Changes to a nanobody designed against a Nocardia DUF4351 protein

The target was the DUF4351 domain-containing protein from Nocardia sp. BMG51109, possibly a single domain of it.

Target sequence: MMTLAERLEARGREEGLAQGRAEGLAQGRAEGWAAVLIEEMTDRFGTLPDDTIQRIRSASLDQLRAWTKRVLRAQTIEEIFA

Starting nanobody (numbered sequentially, not by an antibody scheme): QVQLQESGGGLVQAGGSLRLSCVASGRTSGIKETVWFRQAPGKERKFVAAIILGRAVYAESVKGRFTISRDNAKNTVHLQMNSLKPEDTAVYYCHSHDEDEDEHYWGKGTQVTVSS

Predicted complex (target, then binder):
């Protein structure tokens, strides 16, 4: 029979693992969205500057999703990041 | 609500091929993002390939060997895995995001084991 302390420790361990999975999901999705954005921008504007690629690959998932949705309407790279 | 089920995993020799499927059932109309992850024992889940807004993208480690595709009529996303290597050994999970409902869905995973 587990003690109260052991049950609390098991619960804390489960919550830590759940948080790690949530962070891994966000990171993996960000990788995917960054790749899509780079490909869409390259198709529209040609070869991208290295600093633009680095900016995209370091951005948050929310930022990447917002930028990707702008690509089809933007007339310049700067409009995507505005 | 959506349910995802992976299939197609198994044991294969290095150099071989497997085709994974992720079948979505339920209300799937808002799903615009499907991502394959893999998790090797003791490691974090890592991005493999995705279809996002109709475009297929890949992790560098699988480019040229894996192909992701979507069959809209069957609500199924496929991952064709060719030229498999032992380092591809992992449990493969599909994940979908429904933007209309802001819901995330996972399958239970399918084991892929590549022997040398």
């Amino acid at each position: 029979m587990m003690t109260l302390a052991e049950r609390l420790e098991a619960r804390g361990r489960e919550e830590g693992l759940a948080q790690g999975r949530a962070e891994g999901l966000a990171q993996g999705r960000a990788e995917g969205w960054a790749a899509v954005l780079i490909e869409e921008m390259t198709d529209r504007f040609g070869t991208l500057p290295d600093d633009t690629i680095q900016r995209i690959r370091s951005a948050s998932l929310d930022q990447l999703r917002a930028w990707t949705k702008r690509v089809l309407r933007a007339q310049t790279i700067e409009e995507i990041f505005a | 609500q959506v349910q995802l089920q992976e299939s197609g995993g198994g044991l294969v020799q290095a150099g071989g091929s497997l085709r994974l499927s992720c079948v979505a059932s339920g209300r799937t109309s808002g799903i615009k993002e499907t991502v394959w992850f893999r998790q090797a024992p003791g490691k974090e889940r890592k991005f493999v390939a995705a279809i996002i807004l109709g475009r297929a993208v890949y992790a560098e480690s699988v480019k040229g060997r894996f192909t992701i595709s979507r069959d809209n009529a069957k609500n199924t996303v496929h991952l064709q895995m060719n030229s498999l290597k032992p380092e591809d050994t992992a449990v493969y999970y599909c994940h979908s995001h429904d933007e209309d409902e802001d819901e995330h869905y996972w399958g239970k995973g399918t084991q892929v084991t590549v022997s040398s």

All structures and binding effects here are model predictions, and experiments might show something different.

Trial 1. Flag on H97Y with H104F: a predicted loss of affinity against the starting design. In the binder's CDR3, H97 had hydrogen-bonded to target R29, while H104 only grazed target L25 and R29. The variant could not be placed reliably. Larger rings may have crowded the arginine, but neither change was isolated.

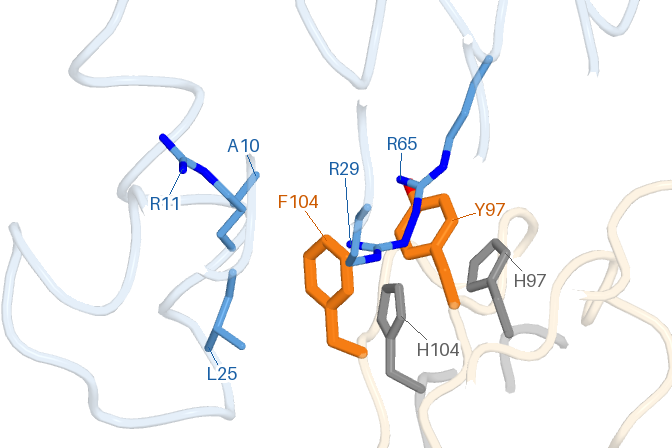
H97Y and H104F with target L25, R29 and R65; close-ups show old side chains in gray, new ones in orange and target residues in blue. Throughout, dashed lines are the polar contacts of just the one model drawn; the text follows the consensus of the predictions, so the two can differ.

Trial 2. Introducing R55H and V57N gave a decline in predicted binding. In CDR2, binder R55 had formed salt bridges with target E39, E40 and D43, and binder V57 had rested against target G32, A35 and V36. Histidine is shorter than arginine and mostly uncharged, and asparagine is polar, so either could have hurt. No dependable complex emerged.

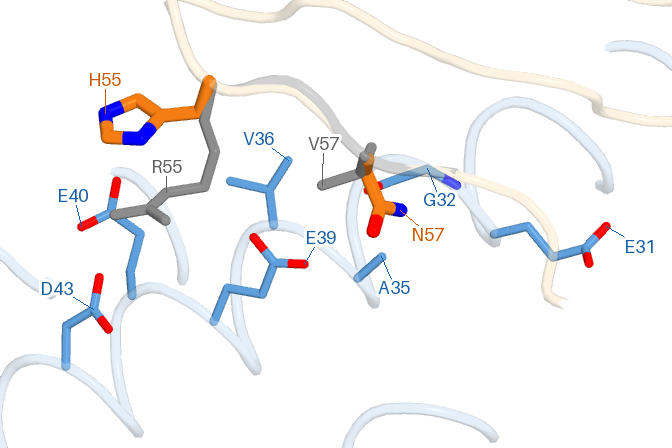
Overlay of R55H and V57N with target G32, A35, V36, E39, E40 and D43.

Trial 3. Consider E33D with L53M. Relative to the running best, still the starting design, predicted affinity was lowered. Binder E33 in CDR1 had made a salt bridge with target R29 and a hydrogen bond to target W33, which binder L53 also touched. Aspartate kept the charge with less reach, a possible cause, although the methionine could also have contributed. The binding mode was uncertain.

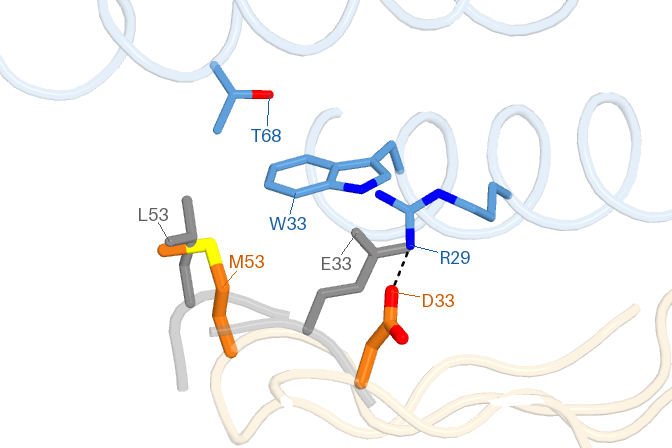
E33D and L53M with target R29, W33 and T68.

Trial 4. What V57N alone did to modelled binding, relative to the running best, was reduce it. Although its position on the target was unresolved, the result showed that this half of trial 2 was enough for a loss. The valine had covered a nonpolar helical surface at target G32, A35 and V36, which probably offered an amide little to bond with.

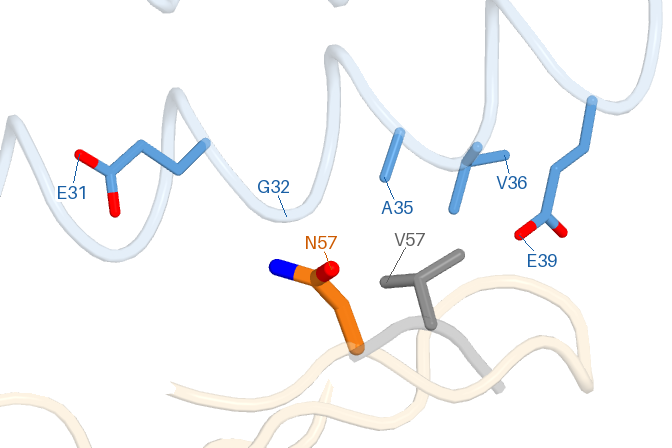
V57N with target E31, G32, A35, V36 and E39.

Trial 5. The predicted effect of I52L on binding was detrimental. Binder I52 in CDR2 had nestled against target G32, W33 and V36, and the leucine variant had no trustworthy placement. The two side chains have the same size and similar hydrophobicity but branch at different carbons, so shape probably mattered here.

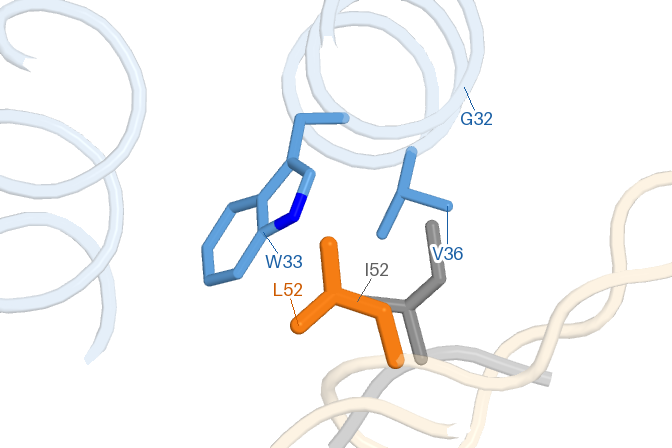
I52L with target G32, W33 and V36.

Trial 6. Flag on E33D with H95I: a computed drop in affinity. Binder H95 in CDR3 had lain against target L25 and R29, with binder E33 engaging the same arginine. The model did not settle on a complex. E33D had now appeared in two losing pairs, which cast suspicion on the shorter acid and left isoleucine's own effect unknown.

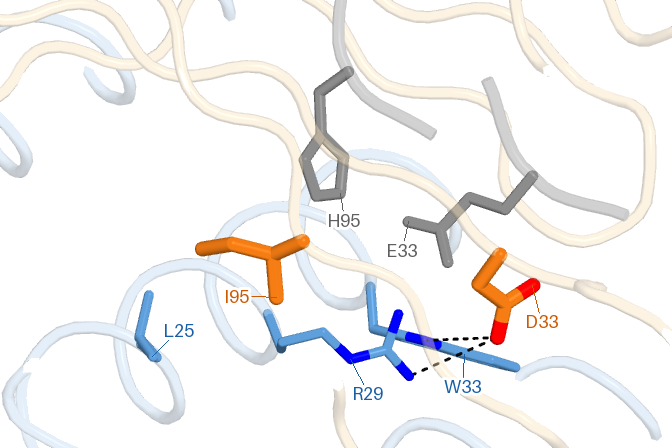
E33D and H95I with target L25, R29 and W33.

Trial 7. Introducing V57T brought a decline in expected binding. Threonine is nearly valine's shape, with a hydroxyl replacing one methyl. No reliable geometry was available, but together with V57N this suggested that polar groups were unwelcome against target G32, A35 and V36.

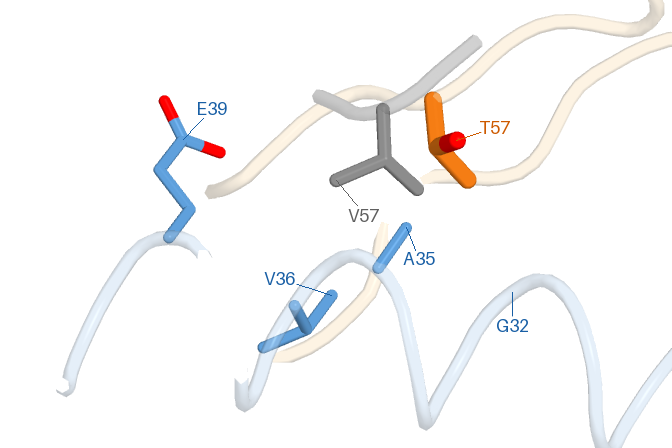
V57T with target G32, A35, V36 and E39.

Trial 8. Consider R55Y. Predicted affinity fell below that of the running best, and the docking was uncertain. Tyrosine could in principle still cover target V36, but it could not replace the arginine's salt bridges to target E39, E40 and D43. This acidic cluster appeared to need a long, positively charged partner.

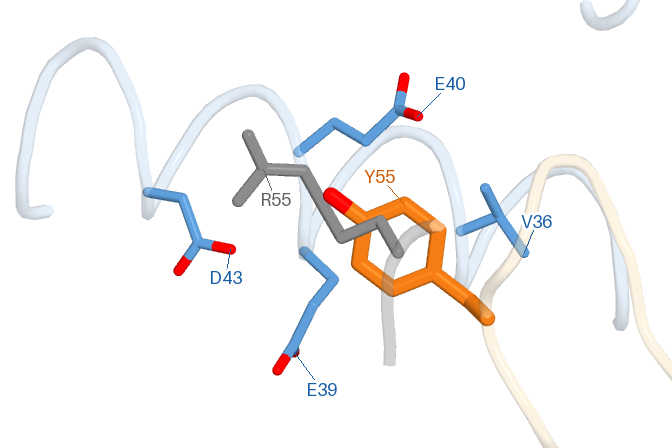
R55Y with target V36, E39, E40 and D43.

Trial 9. What the K32Y and D100E variant did to predicted binding was weaken it. Neither binder K32 in CDR1 nor binder D100 in CDR3 had touched the target consistently, and the variant gave no clear arrangement. The contacts did not explain this loss.

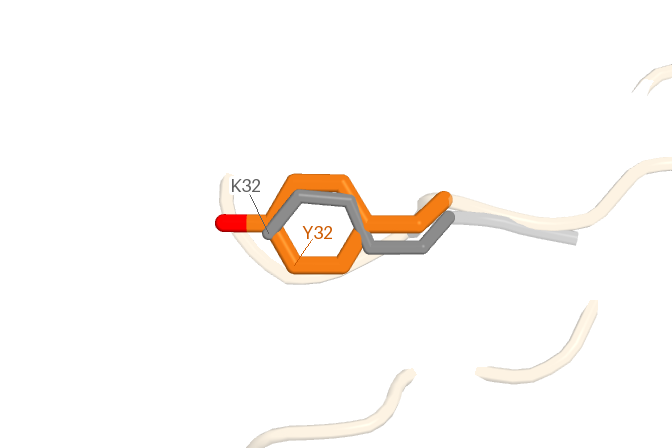
Overlay of K32Y, with no target residue near enough to be drawn.

Trial 10. The modelled effect of E33M with H104D on binding was unfavorable. Methionine removed the binder carboxylate that had engaged target R29 and W33, while aspartate replaced a histidine at the fringe of target L25 and R29. The missing salt bridge was a plausible cause, but with two changes and no credible complex, the aspartate could not be judged separately.

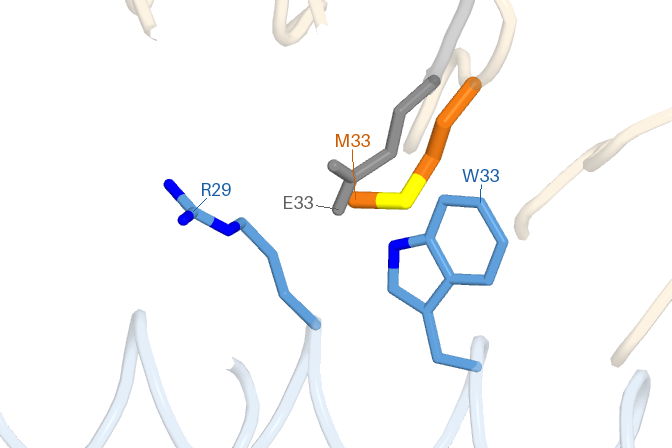
E33M with target R29 and W33.

Trial 11. Flag on E33Q with V57F: a predicted affinity loss. Glutamine kept the length of binder E33 but dropped the charge that paired with target R29. Phenylalanine was nonpolar but perhaps too bulky for valine's place against target G32, A35 and V36. The placement was doubtful, and the starting design remained the running best.

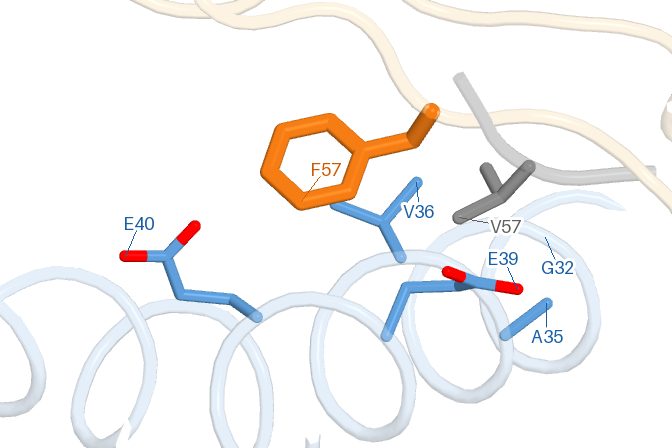
V57F with target G32, A35, V36, E39 and E40.

Trial 12. Introducing H95M and E99I gave an improvement in predicted binding, and both were carried forward. Binder M95 kept the contact with target R29 but not L25. In CDR3, binder E99 had formed salt bridges with target R65 and K69; I99 instead lay against those residues and reached target W33. Binder D102 picked up a salt bridge to target R65, and binder L53 met target T68, while framework F37 and F47 lost contacts along target G28, E31 and G32. Covering the tryptophan may have been worth more than the old ion pairs, though neither change could claim the gain alone.

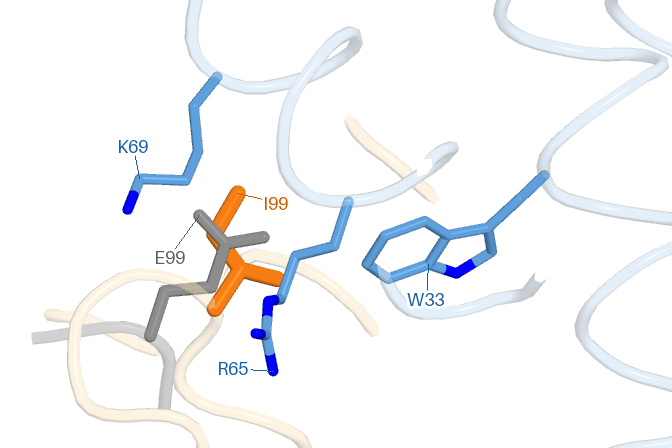
Overlay of E99I with target W33, R65 and K69.

Trial 13. Consider E33T with D102E. Relative to the new running best, computed affinity was sharply lowered. Threonine could not reproduce the salt bridge from binder E33 to target R29, and glutamate lengthened the binder side chain that had just paired with target R65. Both arginine contacts may have suffered, but the model offered no firm structure to check.

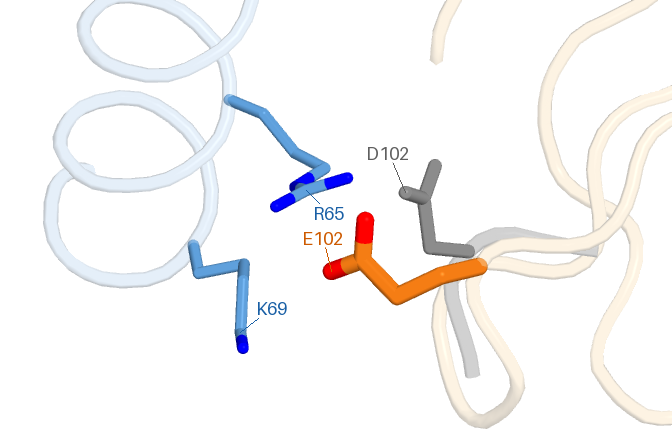
Overlay of D102E with target R65 and K69.

Trial 14. What the D100I and H104E variant did to predicted binding was improve it greatly, making it the running best. Binder H104, by then hydrogen-bonded to target R29, gave way to a glutamate that formed salt bridges with both target R29 and R65. Binder D100 had brushed target K69, whereas I100 made no lasting contact. The backbone of binder I99 gained a hydrogen bond to target K69, and binder F47 reached target L25. Binder H97 lost its hydrogen bond to target R29, and binder D102 let go of target R65. An acid between two arginines was the likeliest explanation, though D100I may have helped by altering the loop. The aspartate in trial 10 had been shorter, in a different background and paired with E33M, so it made no clean comparison.

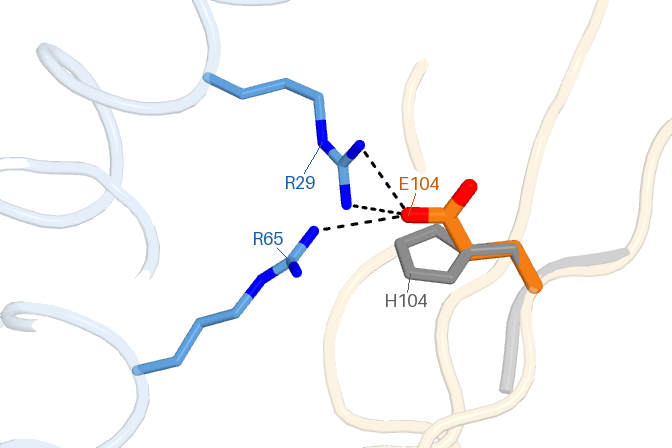
Overlay of H104E with target R29 and R65.

Trial 15. The predicted effect of I52V with R55Q on binding was strongly detrimental. Valine trimmed a carbon from the binder side chain against target G32, W33 and V36, and glutamine removed the charge facing target E39, E40 and D43. The complex was poorly defined, and the loss agreed with the single changes in trials 5 and 8.

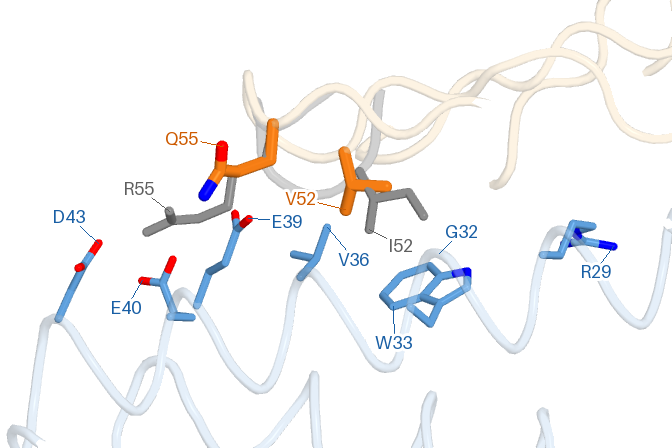
Overlay of R55Q and I52V with target G32, W33, V36, E39, E40 and D43.

Trial 16. Flag on M95H with I99E: a large predicted affinity loss. This undid trial 12 while keeping I100 and E104 in the binder, and no convincing placement resulted. Binder M95 had rested on target R29 and binder I99 on target W33, so the result supported keeping this nonpolar pair without showing which member mattered more.

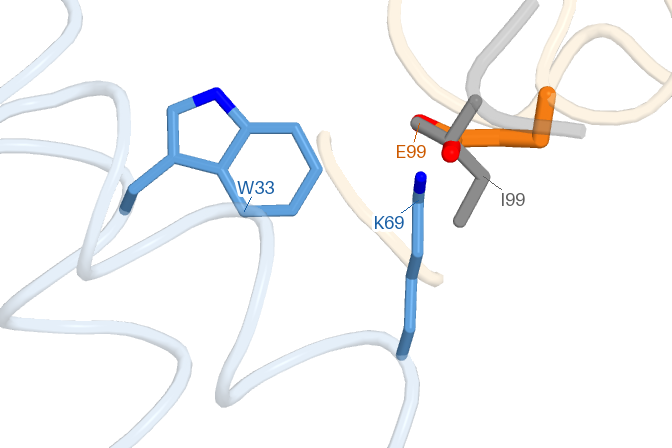
Overlay of I99E with target W33 and K69.

Trial 17. Introducing L53H and R55W produced a steep decline in modelled binding. Binder L53 had by then been touching target V36 and T68, where a polar ring may have fitted poorly. Tryptophan, like every earlier replacement of binder R55, gave up the positive charge facing the target's acidic cluster. The bound arrangement was unresolved.

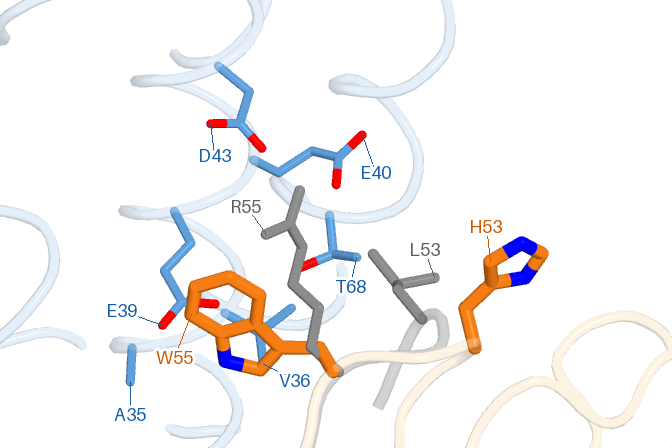
Overlay of R55W and L53H with target V36, E39, E40, D43 and T68.

Trial 18. Consider T34N. Relative to the running best, predicted affinity was raised, and the change was kept. Neither threonine nor asparagine at this CDR1 position made a persistent target contact. Elsewhere, binder H97 gained contact with target W33 and binder D102 recovered its salt bridge to target R65, while the backbone of binder I99 lost its hydrogen bond to target K69. Any benefit was presumably indirect, and the contacts did not reveal how it arose.

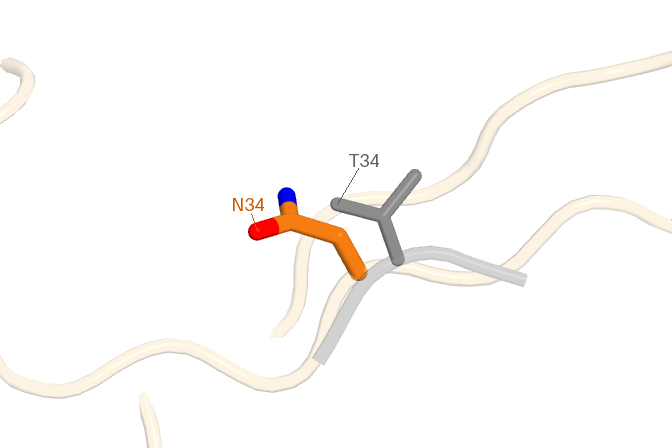
T34N, with no target residue near enough to be drawn.

The trial 18 design was the best overall, carrying T34N, H95M, E99I, D100I and H104E. It was predicted to bind far better than the start, with a confidently modelled interface.

Final sequence: QVQLQESGGGLVQAGGSLRLSCVASGRTSGIKENVWFRQAPGKERKFVAAIILGRAVYAESVKGRFTISRDNAKNTVHLQMNSLKPEDTAVYYCMSHDIIEDEEYWGKGTQVTVSS

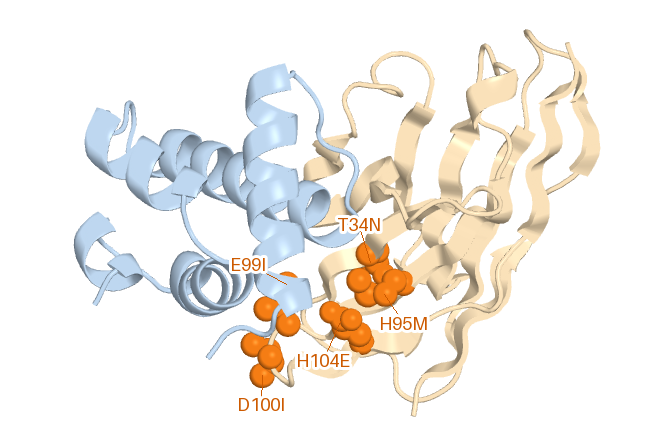
The whole final complex, with the target pale blue, the binder pale orange and side chains that differ from the start as orange spheres.

For this target, the predictions favored matching each charged patch with its opposite. Binder R55 served target E39, E40 and D43, binder E33 and E104 paired with target R29, and binder D102 paired with target R65. Every variant that replaced E33 fared worse, although each carried a second change.

Between those charges, the predictions favored closely fitting, mostly nonpolar side chains. Binder I52 covered target W33 and V36, binder V57 sat over target G32, and binder L53 reached target V36, E40, T68 and L72. Binder H97 and I99 also met target W33, and binder M95 lay along target R29. Framework F37, F47 and the backbone of R45 held target L25, though none was varied. Binder N34 and I100 were retained without steady contacts of their own.

The clearest things to avoid, by these predictions, were losing the positive charge at binder position 55, putting a polar group at 57 and reshaping the isoleucine at 52. Paired changes also argued against shortening or neutralizing binder E33, and against restoring histidine at 95 together with glutamate at 99.